# Substitutions in a two-helix minibinder against a Pseudomonas histidine kinase

The site on this multi-sensor signal transduction histidine kinase from Pseudomonas poses a problem of mixed chemistry. Its helices expose leucines, valines and isoleucines right beside charged and polar side chains, with loops at either end. A binder has to cover the nonpolar surface while accommodating neighbours that are costly to strip of water.

Target sequence: MSDTAMHYELPQHAHTRLLEARDSLRLLDSYVNKTDVLCNPSMLIGYVSMLQSALQEVINASTPAEPRNTFIRKADELGFVALNPKEQHLIEQLRWISLEGREDVYAMATRIRHIKPWVREAEPSDNT

Starting binder sequence: PSEFEINMMLLKAAQDNAGRFIALDEEWSETPGNSPYKKALARQYKAALRAALEALEEFERIEQ

Modelled complex:
Amino acid sequence: MSDTAMHYELPQHAHTRLLEARDSLRLLDSYVNKTDVLCNPSMLIGYVSMLQSALQEVINASTPAEPRNTFIRKADELGFVALNPKEQHLIEQLRWISLEGREDVYAMATRIRHIKPWVREAEPSDNT
Amino acid sequence: PSEFEINMMLLKAAQDNAGRFIALDEEWSETPGNSPYKKALARQYKAALRAALEALEEFERIEQ
Repeated sequence: MSDTAMHYELPQHAHTRLLEARDSLRLLDSYVNKTDVLCNPSMLIGYVSMLQSALQEVINASTPAEPRNTFIRKADELGFVALNPKEQHLIEQLRWISLEGREDVYAMATRIRHIKPWVREAEPSDNT
Repeated sequence: PSEFEINMMLLKAAQDNAGRFIALDEEWSETPGNSPYKKALARQYKAALRAALEALEEFERIEQ
């Protein structure tokens, strides 16, 4: 049940980085406890600083804890697209017509996109 | 506290202890001699590193 929700709160890339930090800390802990080498190593300070920064990245990626009413926002983070009510209604209408009719609607939308494109504040020289 | 908040506290605890390791190691390096104070600093920064590892391991245990 909650295992899928927990993956959504820690993206796969951040999870990989967390595991790398954990394994690195294990190595450092083992190294530190084997010898008294700590009297010397500025390299250990640098290494631990990099681990601290990696943990900050994981923390930043972990902050998308969401109230239960934001399922749509979580879907956007996973690559799903949030639909406004008119878009949802359109999709519902398409499910009630034939495949041929659906293709006609798709072709019309594509044609209209070429005739009446959304105009953004674009580069002046590229407006054609 | 929610399960997410507990997980976040563990991650932050790991980060804080890594920072404590850095600070204690710096003070150890700047402390002259072989005093009892310097030996105590060494024990403390080793403990900070172990605490950071333990916080991450607890986080992983909860994520199972």

The binder has 64 residues and two helices. Every structure and effect on binding described here comes from a structure prediction model, so each is a plausible estimate and none is a measurement. Each round is built on, and compared with, the baseline, meaning the best design up to that point.

## Round 1: K46L

K46L, in the binder's second helix, scores below the starting design. Lys46 rests against target Val32, and with leucine the binder cannot be placed reliably. Leucine would seem a natural partner for valine, so the contacts do not explain the loss. Lys46 stays.

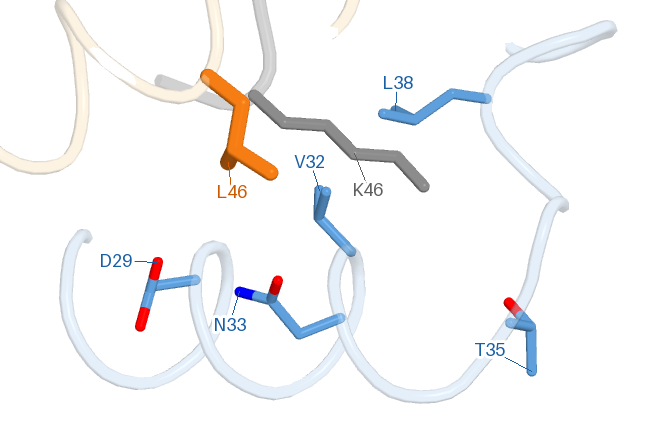
K46L near target Asp29, Val32, Asn33 and Leu38, with the old side chain in gray, the new one in orange and target residues in blue. Dashes in these pictures mark polar contacts in a single prediction; the text follows the consensus of the predictions, so the two can differ.

## Round 2: Q15R

Q15R, in the first helix, is expected to help. Gln15 lies against target Gln52, Leu55, Gln56 and Ile59, hydrogen bonding to Gln56 and, through its own backbone, to Gln52. Arginine keeps those bonds and the Ile59 contact but gives up the other packing. Elsewhere, binder Glu26 reaches target Ile45 and binder Leu49 meets target Asp29, so the benefit may lie in how the whole binder settles. Q15R enters the baseline.

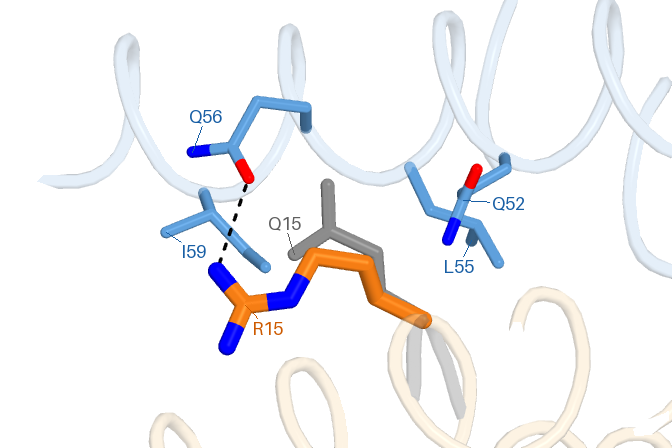
Q15R with target Gln52, Leu55, Gln56 and Ile59.

## Round 3: I6W+I22H

I6W+I22H is predicted to be severely damaging. Both sit in the first helix, where position 6 has no lasting target contact as either residue. Ile22 covers target Ile45, Val48 and Ser49, whereas histidine keeps Ile45, hydrogen bonds to Ser49 and leaves Val48. The binder shifts, losing the contacts gained in round 2 and the backbone bond from its Arg15 to target Gln52. A polar ring may suit this largely nonpolar patch poorly, though the tryptophan could share the blame. Neither is kept.

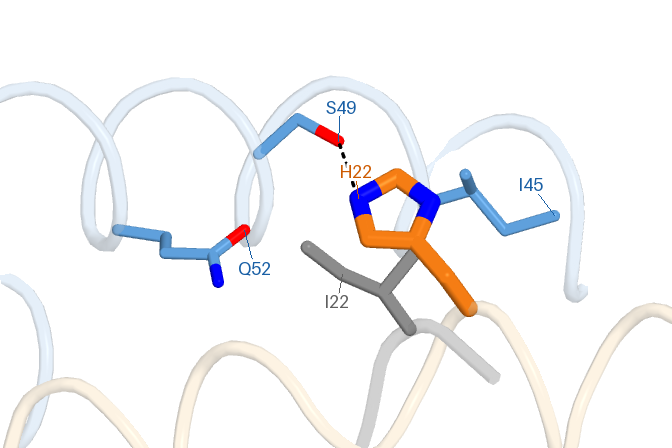
I22H with target Ile45, Ser49 and Gln52.

## Round 4: F21L

The first-helix substitution F21L is expected to hurt. Phe21 spans target Leu44 and Val48, while the smaller leucine reaches only Val48. The binder moves, and hydrogen bonds disappear between its Arg15 backbone and target Gln52 and between its Lys46 and the target's Val32 backbone. The ring's reach probably helps seat the helix, and Phe21 is retained.

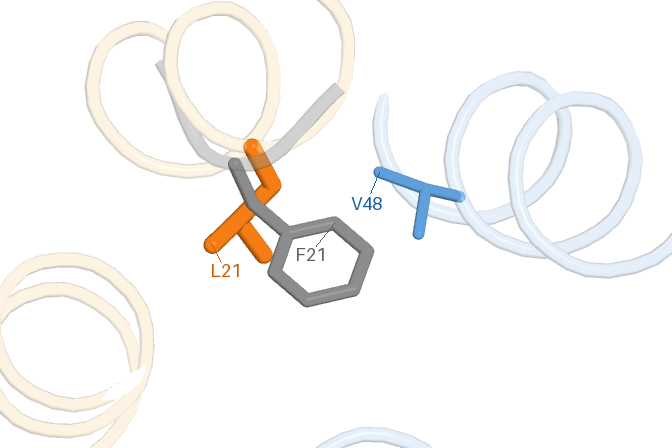
F21L beside target Val48.

## Round 5: P1M+W28Y

P1M+W28Y scores far below the baseline. Pro1, at the binder's tip, makes no consistent contact, while Trp28 in the first helix lies against target Pro41. The variant has no dependable bound arrangement. Aromatic faces pack well on proline, so shrinking the ring is a plausible cause, but its effect cannot be separated from that of P1M. Both are dropped.

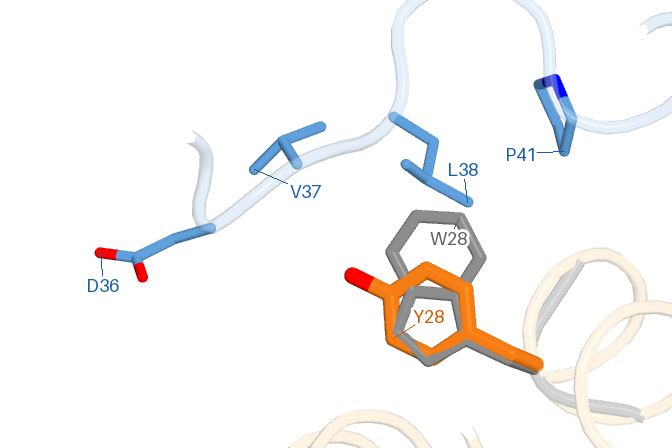
W28Y with target Asp36, Val37, Leu38 and Pro41.

## Round 6: E63I

E63I, at the end of the second helix, is predicted to be tolerated, with no real gain. Glu63 touches target Met6 and hydrogen bonds to target His15. Isoleucine only grazes these and the target's Tyr8, Leu10 and Leu18. The glutamate's bond therefore seems dispensable, and the baseline is unchanged.

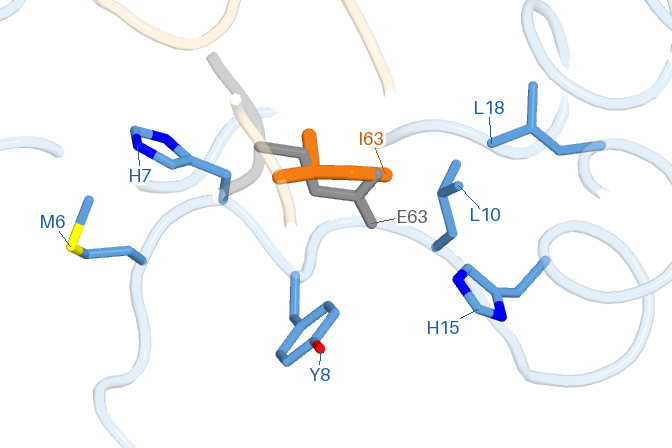
E63I among target Met6, His7, Tyr8, Leu10, His15 and Leu18.

## Round 7: F59H+E63N

F59H+E63N is predicted to be strongly advantageous. Late in the second helix, Phe59 sits against target Tyr8 and Leu18. Histidine leaves Leu18 but stays against Tyr8 and adds a hydrogen bond to it. Asn63 gives up the glutamate's contacts and only brushes target His7 and Tyr8. Binder Met8 also switches from target Ile59 to Tyr8, and binder Glu60 gains a salt bridge to target Arg26, while some packing on target Ala21 and Val58 is lost.

A ring that offers tyrosine both a flat face and a polar partner is an attractive explanation, but the credit belongs to the pair. Both substitutions are carried forward.

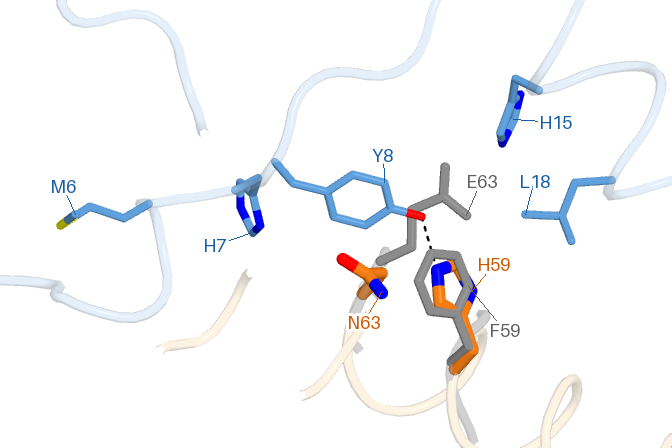
F59H+E63N with target Met6, His7, Tyr8, His15 and Leu18.

## Round 8: F4K+N7D

F4K+N7D, early in the first helix, is expected to hurt badly. Phe4 nestles among target Tyr8, Ser62, Thr63 and Pro64, and lysine retains only Tyr8. Binder position 7 touches Tyr8 as either asparagine or aspartate. Losing a ring that bridges separate target loops is a likely cost, although the new negative charge may also contribute. The baseline keeps Phe4 and Asn7.

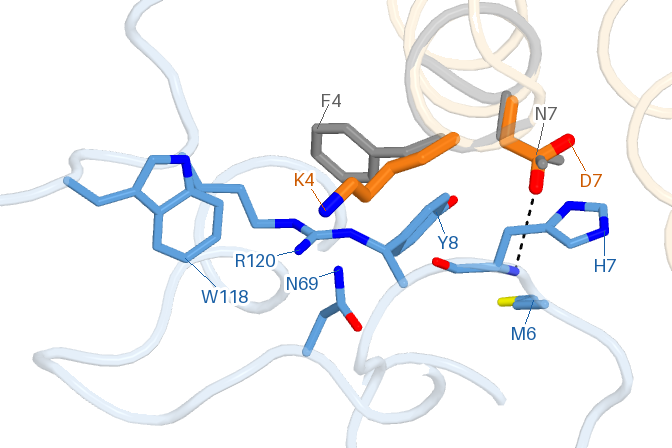
F4K+N7D with target Met6, His7, Tyr8, Asn69, Trp118 and Arg120.

## Round 9: E26K

E26K scores about level with the baseline. At this first-helix position, glutamate and lysine alike only skim target Ile45. Indifference to a charge reversal suggests a side chain that mostly faces water. Glu26 remains.

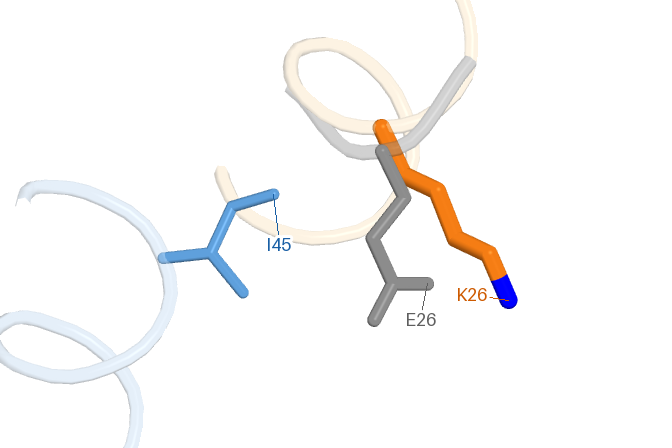
E26K beside target Ile45.

## Round 10: A18H+L56F

Together, A18H+L56F are predicted to be highly damaging. Ala18 in the first helix meets target Gln52, and Leu56 in the second fits among target Leu18, Arg22, Leu25 and Leu55. No trustworthy complex emerges for the variant. Both substitutions add bulk where the proteins already touch, so crowding at either could be responsible. Neither is adopted.

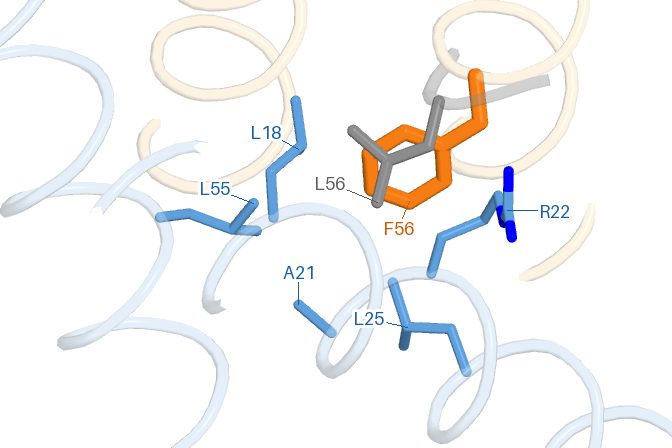
L56F among target Leu18, Ala21, Arg22, Leu25 and Leu55.

## Round 11: D25V

D25V scores above the baseline. Asp25, in the first helix, holds a carboxylate against target Pro41 and Ile45, whose side chains cannot satisfy it. Valine keeps those contacts and adds target Leu38. Binder Phe21 also gains target Val32, and binder Ser29 gains target Pro41, although the second helix loses some contact with target Leu25 and the bond from its Lys46 to the Val32 backbone. Matching a nonpolar patch with a nonpolar side chain probably avoids the cost of desolvating a charge. D25V joins the baseline.

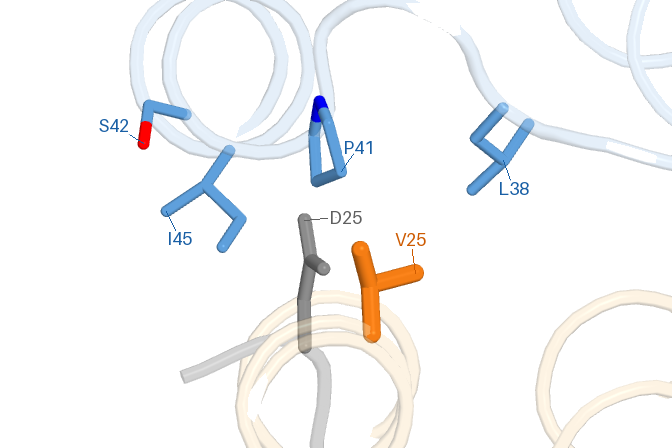
D25V with target Leu38, Pro41, Ser42 and Ile45.

## Round 12: A18K+K46A

A18K+K46A is expected to hurt a great deal. In the baseline, binder Ala18 touches target Gln52 and binder Lys46 touches target Val32, but the variant's placement is too uncertain to read. Both positions have appeared in unfavorable variants before. A long side chain may not fit at 18, losing Lys46 may matter as it does in round 1, or both may apply. The pair is set aside.

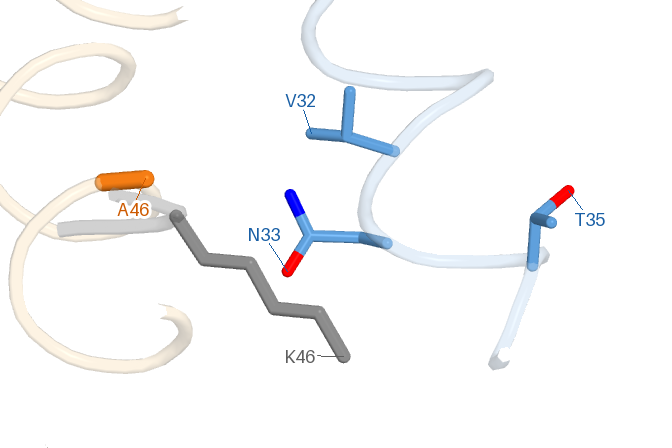
K46A with target Val32, Asn33 and Thr35.

## Round 13: I22V+E26D

I22V+E26D is predicted to be tolerated, leaving the ranking essentially unchanged. Both shorten first-helix side chains. Val22 keeps the isoleucine's contact with target Val48 but loses Ser49, and Asp26 settles against target Ile45, which glutamate hardly reaches. Alongside round 3, this suggests that an aliphatic contact with Val48 is the useful feature of position 22, though neither round isolates it. The baseline stands.

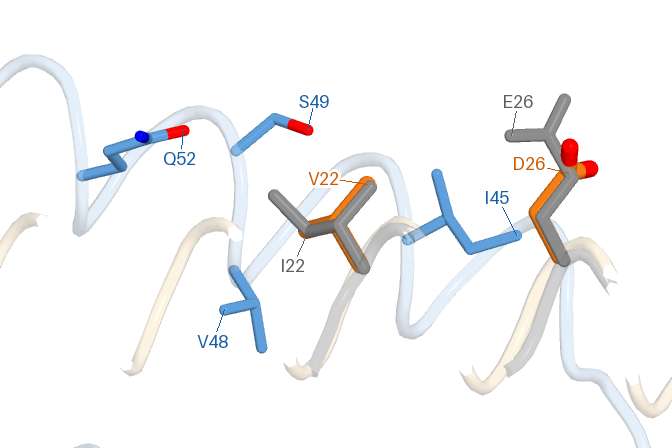
I22V+E26D with target Ile45, Val48, Ser49 and Gln52.

## Round 14: M8Q+R50Y

M8Q+R50Y scores far below the baseline. Met8 in the first helix lies against target Tyr8 and Ser62, while glutamine instead hydrogen bonds to Ser62 and the target's Ile59 backbone. In the second helix, Arg50 forms a salt bridge with target Asp29, which tyrosine scarcely contacts. The binder shifts, pulling its Glu3, Phe4 and Trp28 away from target His7, Tyr8 and Pro41, respectively. This round alone cannot tell whether the lost packing or the lost charge pair matters more. The variant is discarded.

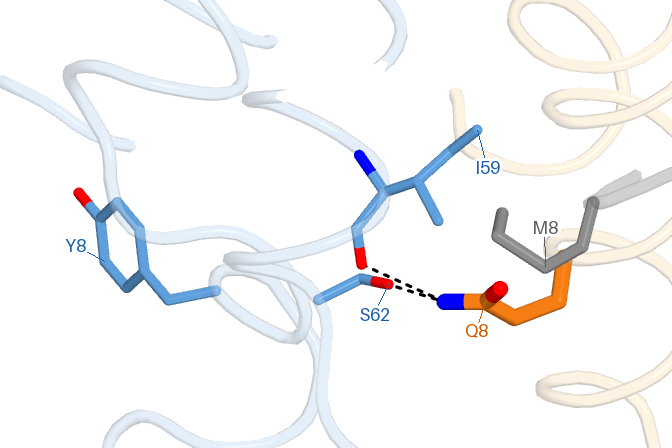
M8Q with target Tyr8, Ile59 and Ser62.

## Round 15: L53D

L53D, in the second helix, is predicted to be very damaging. Leu53 lies across target Leu25, Arg26 and Asp29. Aspartate turns to target Arg22 and Arg26 and forms salt bridges with them, but the binder is displaced, and its Glu3 and Met8 lose contacts with the target's loops. The new charge pairs apparently cannot repay the loss of nonpolar cover over Leu25, and the nearby Asp29 may repel another acid. Leu53 stays.

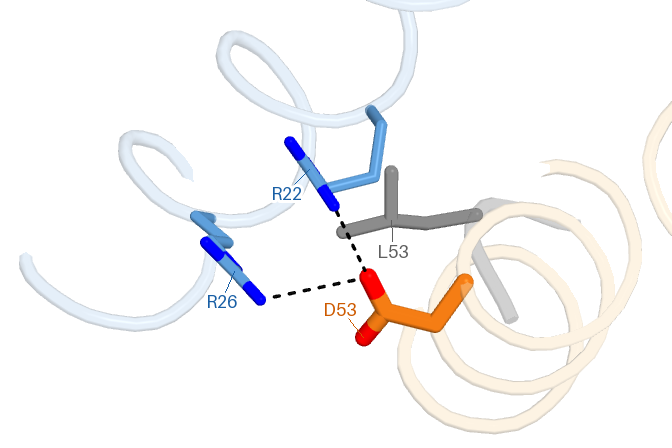
L53D with target Arg22 and Arg26.

## Round 16: E30N

E30N is expected neither to help nor to hurt. Neither side chain at this position, late in the first helix, holds a contact with the target, which fits the neutral result. The substitution is not carried forward.

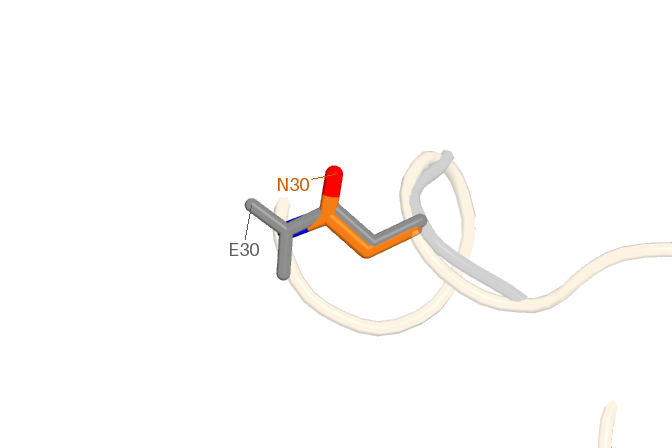
E30N, with no target residue near enough to be drawn.

## Round 17: M8Q

On its own, M8Q scores about the same as the baseline. Glutamine again trades methionine's packing against target Tyr8 and Ser62 for hydrogen bonds to Ser62 and the Ile59 backbone, apparently an even exchange. This points to R50Y, alone or in combination with M8Q, as the source of the large loss in round 14, and suggests that the salt bridge to target Asp29 matters. Met8 is retained.

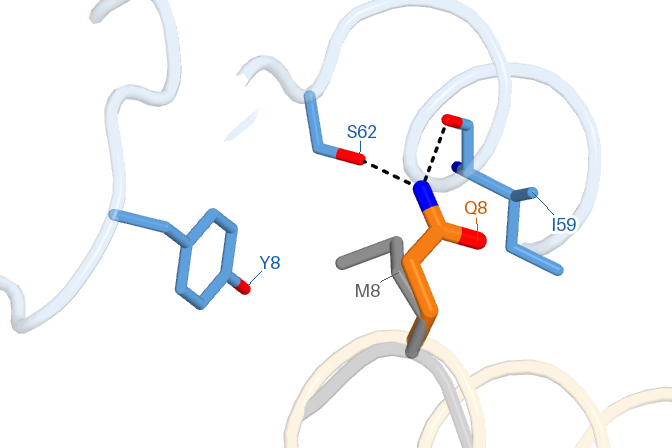
M8Q beside target Tyr8, Ile59 and Ser62.

## Round 18: L56G

L56G is expected to hurt severely. Leu56 fills the space between target Leu18, Arg22, Leu25 and Leu55, and with glycine the prediction settles on no convincing complex. Removing the side chain probably empties a hydrophobic pocket, and glycine may also destabilize the second helix. Leu56 is kept.

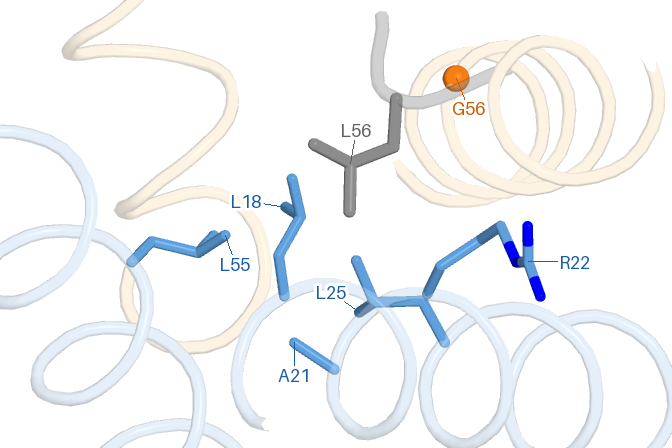
L56G among target Leu18, Ala21, Arg22, Leu25 and Leu55.

## Q15R+D25V+F59H+E63N

The best design overall is the baseline reached in round 11, carrying Q15R+D25V+F59H+E63N. It scores far above the starting design, and its interface is predicted with confidence.

Final binder sequence: PSEFEINMMLLKAARDNAGRFIALVEEWSETPGNSPYKKALARQYKAALRAALEALEEHERINQ

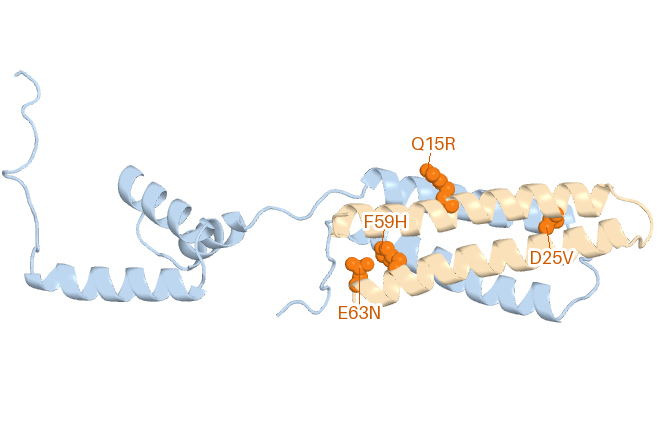
The whole final complex, with the target in pale blue, the binder in pale orange and the side chains that differ from the start as orange spheres.

## What this target wants from a binder

The predictions favor a nonpolar strip along both binder helices. Single substitutions support Leu56 in the pocket by target Leu18, Leu25 and Leu55, Leu53 over target Leu25, a full aromatic ring at position 21 against target Leu44 and Val48, and valine over aspartate at position 25. Paired substitutions suggest, less firmly, keeping the binder's Phe4 and Trp28 against the target loops, a small residue at 18 and a branched aliphatic one at 22.

Around that strip, the predictions favor specific polar partners: binder Arg15 at target Gln56, binder His59 with Asn63 by target His7 and Tyr8, and probably binder Arg50 at target Asp29. Lysine is preferred at binder position 46 for reasons that remain unclear. Binder Glu57 and Glu60 pair with the target's arginines but are untested. Binder position 8 accepts methionine or glutamine, and positions 26 and 30 appear permissive.

The changes to avoid, on these predictions, are shrinking the central leucines or the aromatic side chains at 4, 21 and 28, adding bulk at 18 or 56, leaving a charge against the target's Pro41 and Ile45 patch, and trading the nonpolar packing at binder position 53 for salt bridges.